Interviewer: The target is a bacterial PIN-family protein, the putative toxin of a toxin-antitoxin system.
Its sequence, possibly a single domain, is: MRVVIDTNILVSGSINPHGAPGRVVDAVLTEAVTVLYDDRIIGEYRDVLRRLKFGFNQGDVDALALFIETTGELAAVKGLDVVLPDPDDLAFLEVADAGSADGLVTGNPKHFKPVRGRHRVNIWRPADLLSRLH
The starting minibinder is: HHVDPEKLDLALTMLKWTYERREASGTLNAAHVVAAQLRFMFKLFNVRNEDELATFFRAYKAGVDADPELKRITAPISSYEDVLRVYREYRAA
Where do they meet?

Designer: On a mostly helical target surface, where L29, L64, L66 and F67 offer hydrophobic contacts, with acidic D26 and loop residues P17 and E31 nearby. The binder uses its first two helices. All structures and outcomes here come from computation, not measurement.

Interviewer: The first step replaces two binder residues, A75E/Y87F. What happens?

Designer: A75 in helix 4 and Y87 in helix 5 have no stable target contact. The pair is computed to be neutral, so the start remains the parent, the design we build on. Neither new residue engages the target either.

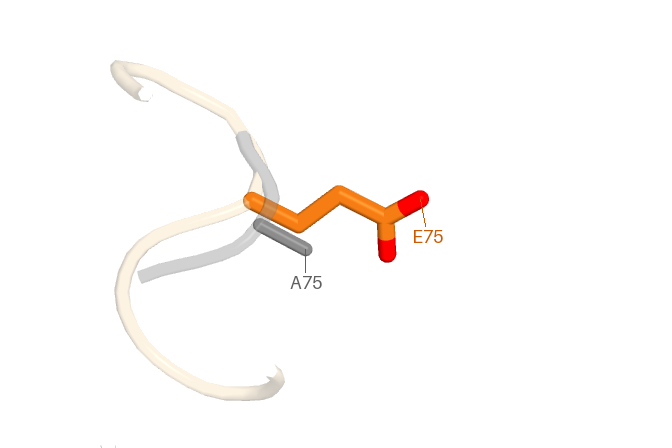
A75E, with no target residue near enough to draw; close-ups show old side chains gray, new ones orange and target residues blue. Each close-up shows one of several predicted models, with close polar atoms joined by dashes; only those that persist from model to model count as bonds in the text.

Interviewer: What about D9G/R39K?

Designer: D9 in helix 1 has no lasting contact, while R39 in helix 2 forms a salt bridge with target E31. This is computed to be favorable and becomes the parent. Neither new residue holds a contact; binder T13 gains target A63, and binder A36 leaves target T30. These contacts don't explain the gain.

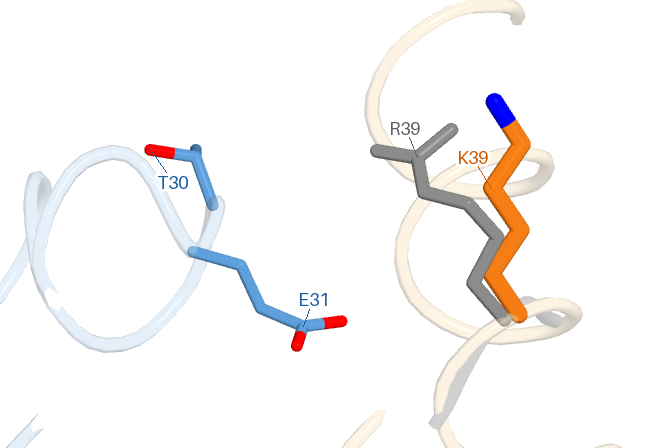
R39K beside target T30 and E31.

Interviewer: And L10I/L44V?

Designer: L10 in helix 1 touches target D62, A63 and L66; L44 in helix 2 touches L66 and T70. The result is computed to be strongly unfavorable, with no reliable binding arrangement. Both replacements branch near the backbone, which may suit these helices poorly.

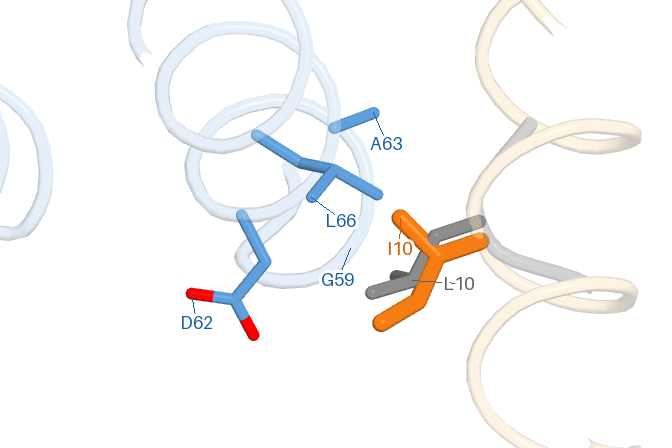
L10I with target G59, D62, A63 and L66.

Interviewer: What does M14A/F40A do?

Designer: M14 in helix 1 lies against target L29, A63, L64 and F67, and F40 in helix 2 against F67, T70 and T71. The step is computed to be highly unfavorable, and the binder's placement becomes uncertain. Alanines probably leave too much hydrophobic surface uncovered.

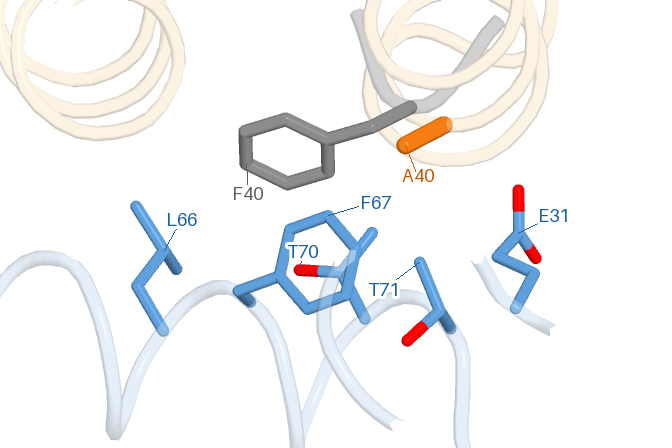
F40A with target L66, F67, T70 and T71.

Interviewer: And F40D/L44Y?

Designer: The original pair covers target L66, F67, T70 and T71. Replacing it is computed to be very unfavorable, leaving no dependable model of the complex. Burying aspartate's charge could be costly, and tyrosine may crowd its neighbors.

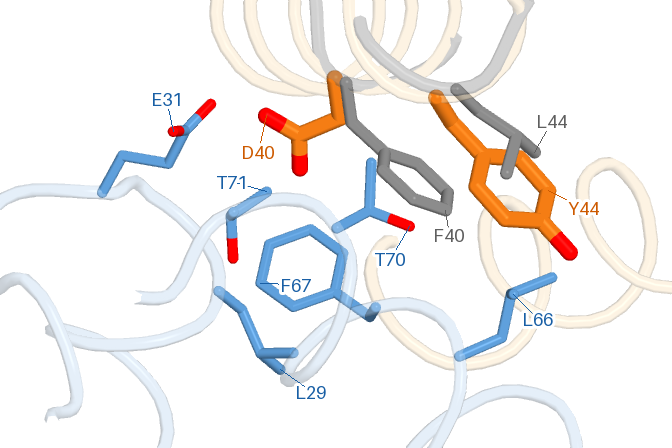
F40D/L44Y laid onto the parent's pose, near target L66, F67, T70 and T71.

Interviewer: How does M14L/R22M fare?

Designer: M14 meets target L29, A63, L64 and F67, while R22, further along helix 1, meets D26. This is computed to be favorable, and both replacements carry forward. L14 keeps those partners except L64, and M22 still touches D26. Binder W17 gains target D60, and binder A36 regains T30. Leucine may fill the space with less flexibility to lose, though its contribution isn't isolated.

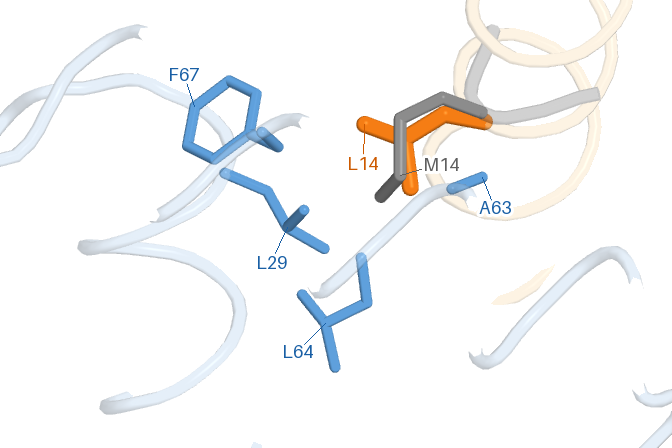
M14L among target L29, A63, L64 and F67.

Interviewer: What about T18W/F40Q?

Designer: T18 in helix 1 rests on target L29, and F40 spans L66, F67, T70 and T71. The pair is computed to be strongly unfavorable, and the binder cannot be placed reliably. Tryptophan may be too bulky, or glutamine too polar.

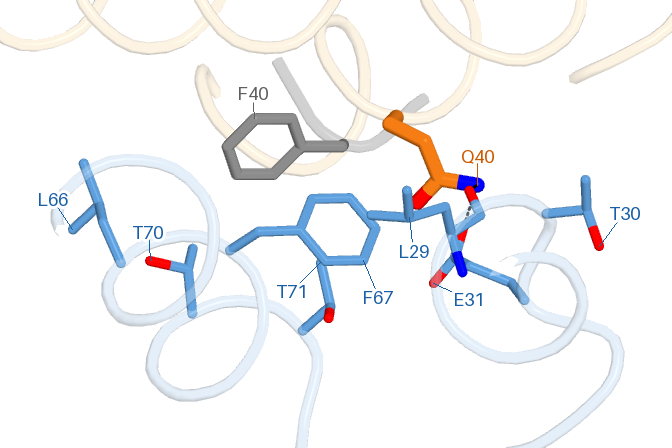
F40Q near target L66, F67, T70 and T71.

Interviewer: And L14I/L44V?

Designer: L14 contacts target L29, A63 and F67; L44 contacts L66 and T70. This is computed to be unfavorable by a wide margin. I14 trades F67 for L64, and V44 retains only T70. Shape seems to matter even when side chains stay hydrophobic.

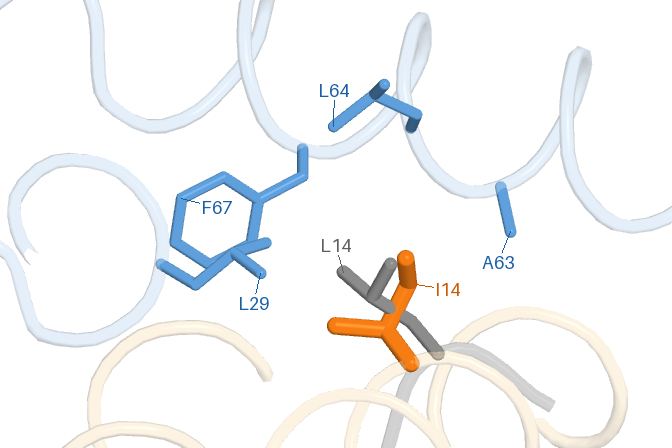
L14I among target L29, A63, L64 and F67.

Interviewer: What comes of L14M/M22Q?

Designer: L14 starts from those same contacts, and M22 touches target D26. The change is computed to be neutral, so the parent stays. M14 adds target L64, while Q22 only grazes D26 and T30. Methionine appears to be an acceptable alternative at 14.

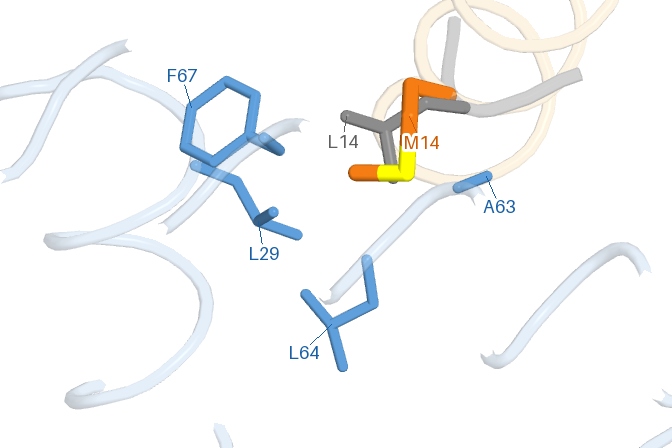
L14M with target L29, A63, L64 and F67.

Interviewer: And L14M/H32L?

Designer: Besides L14 on its hydrophobic patch, this replaces H32 in helix 2, which touches target T30. It too is computed to be neutral and isn't kept. M14 gains target L64 but loses L29, and L32 has no persistent partner, suggesting the histidine contact is dispensable.

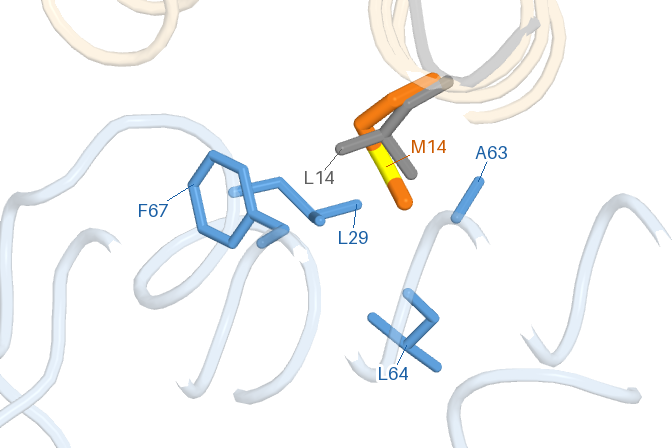
L14M beside target L29, A63, L64 and F67.

Interviewer: What happens with L14R/R21Q?

Designer: L14 has nonpolar partners. R21 in helix 1 hydrogen-bonds to the target backbone at G13 and G22, lies against P17 and V25, and forms a salt bridge with D26. The step is computed to be highly unfavorable, with no trustworthy placement. It may bury a charge at 14 while removing a well-paired one at 21.

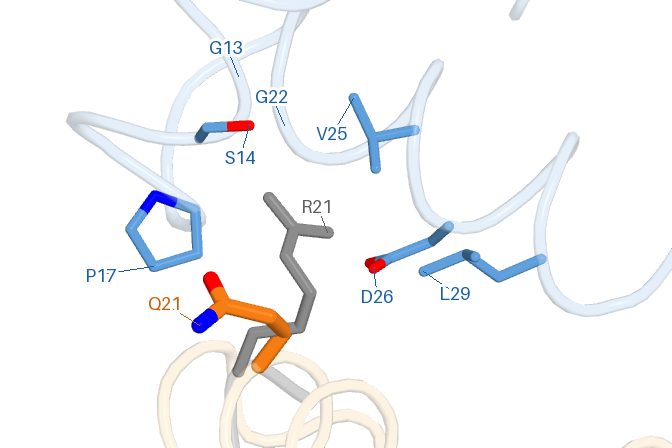
R21Q with target G13, P17, G22, V25 and D26.

Interviewer: And L14V/F40W?

Designer: L14 reaches target L29, A63 and F67, and F40 reaches L66, F67, T70 and T71. Together the replacements are computed to be very unfavorable. V14 loses L29; W40 hydrogen-bonds to T70 but loses L66. Binder W17 and T18 also leave L29, so shrinking one side chain while enlarging another may shift helix 1.

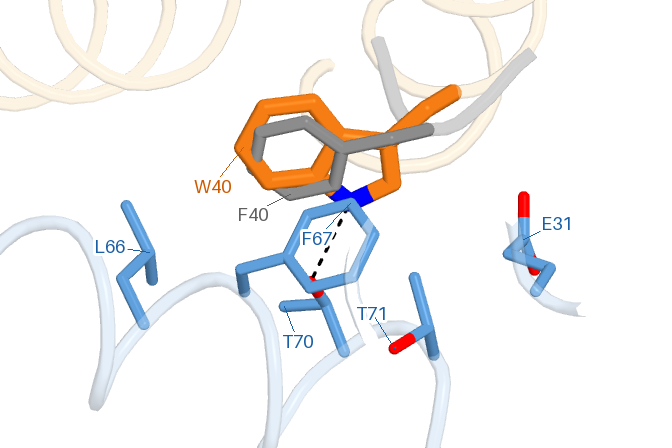
F40W against target L66, F67, T70 and T71.

Interviewer: How about R21K/A36M?

Designer: R21 has its network around target D26, and A36 in helix 2 touches T30. This is computed to be strongly unfavorable. K21 keeps the salt bridge and the G22 bond but loses G13 and P17. M36 still meets T30, while binder Q37 loses its hydrogen bond to target L29's backbone. Lysine probably cannot match arginine's spread of hydrogen-bond donors, though methionine's bulk could also contribute.

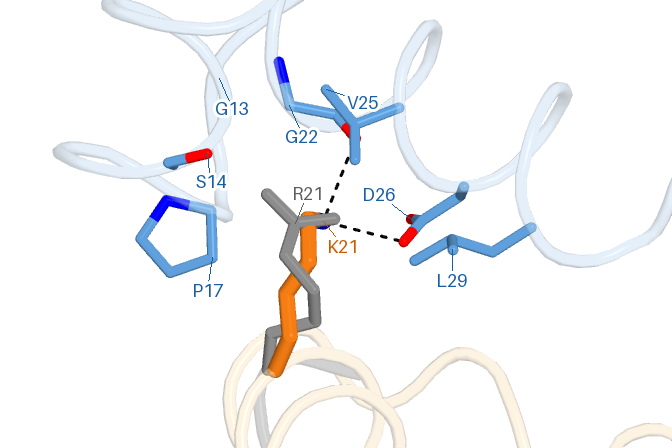
R21K with target G13, P17, G22, V25 and D26.

Interviewer: What does A24E/K39R do?

Designer: A24 in helix 1 only brushes target P17 and H18, and K39 hardly reaches E31. The pair is computed to be favorable and becomes the parent. E24 settles against P17, and R39 restores the E31 salt bridge. Both may help secure the target's loops, although an earlier step improves while losing that bridge.

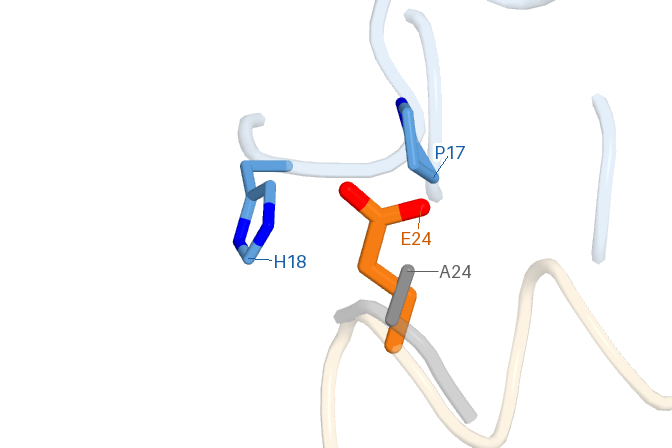
A24E beside target P17 and H18.

Interviewer: And T18S/V33F?

Designer: T18 contacts target L29, while V33 in helix 2 skims T30. The outcome is computed to be highly unfavorable. S18 and F33 make only glancing contact, and binder W17 loses target L29 and L64. Threonine's methyl group may support that cluster, or the added ring may disturb it.

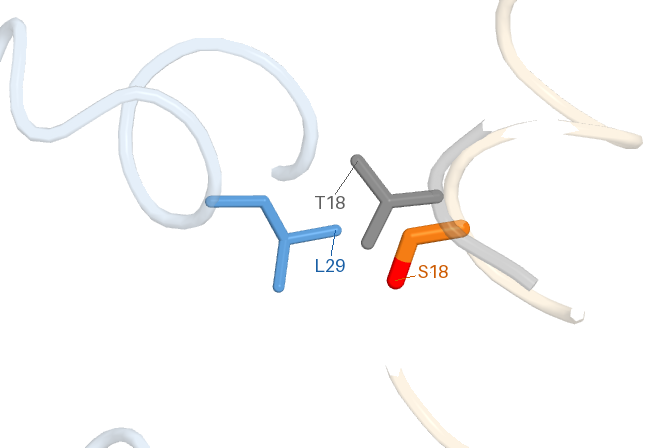
T18S beside target L29.

Interviewer: What about E24N/F40I?

Designer: E24 touches target P17, and F40 covers L66, F67, T70 and T71. This is computed to be very unfavorable, leaving the binding geometry unresolved. Isoleucine may lack the ring's reach, though the asparagine's effect can't be separated.

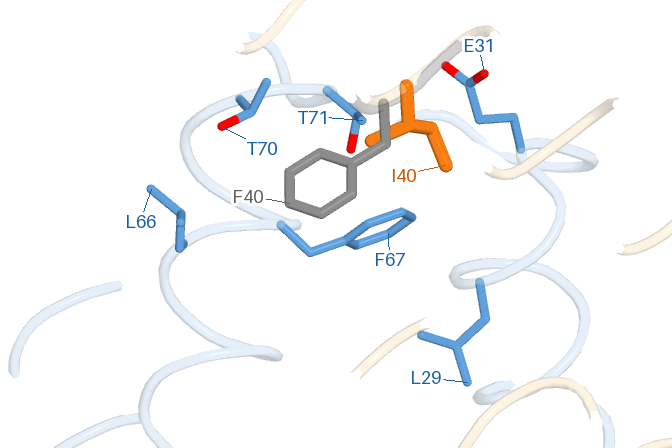
F40I near target L66, F67, T70 and T71.

Interviewer: And E24I/L44I?

Designer: E24 sits on target P17, and L44 on L66 and T70. The step is computed to be unfavorable. Those contacts persist and I24 adds target H18, but binder L10 loses L66 and binder W17 loses D60. A subtle shift in packing could be responsible.

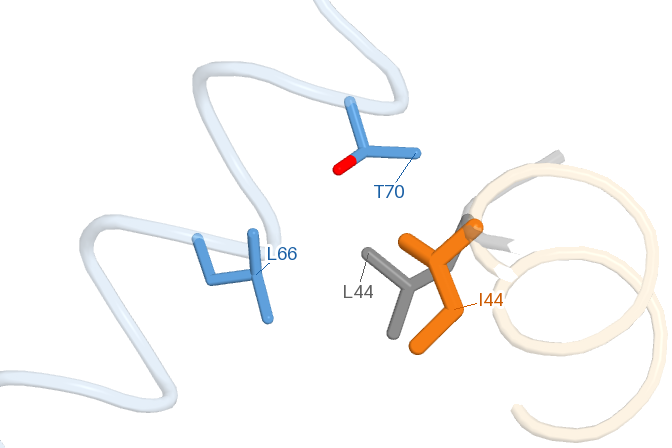
L44I with target L66 and T70.

Interviewer: Which design comes out best overall?

Designer: The one carrying D9G/M14L/R22M/A24E, with position 39 back to arginine. It is computed to be far more favorable than the start, with a confidently predicted interface.
Its sequence is: HHVDPEKLGLALTLLKWTYERMEESGTLNAAHVVAAQLRFMFKLFNVRNEDELATFFRAYKAGVDADPELKRITAPISSYEDVLRVYREYRAA

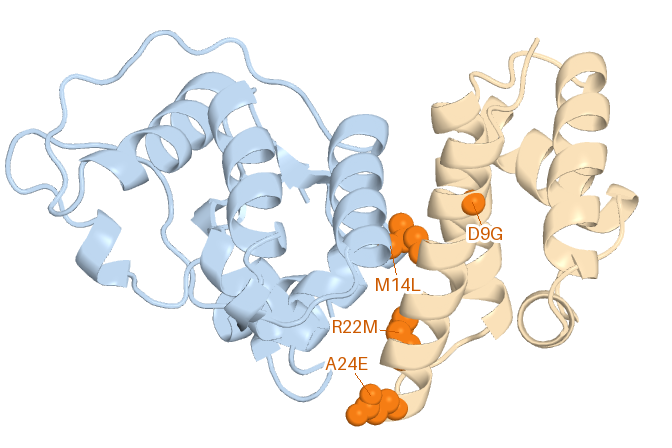
The final complex, with the target pale blue, the binder pale orange and side chains that differ from the start as orange spheres.

Interviewer: So what does this target want from a binder?

Designer: The predictions favor a closely fitted hydrophobic center: binder L10, leucine or methionine at 14, W17 and T18 over target L29 and the helix around A63, with F40 and L44 covering L66 through T71. Around it, they favor arginine at 21 for target D26 and the nearby backbone. The best design also sets M22 against target D26 and T30, E24 against P17, Q37 at L29's backbone, and R39 and K43 opposite E31.

Because replacements come in pairs, individual effects remain inferences. Still, the predictions argue against shrinking or charging the central side chains, exchanging their leucines for isoleucine or valine, or replacing F40 or R21, even with a close chemical relative.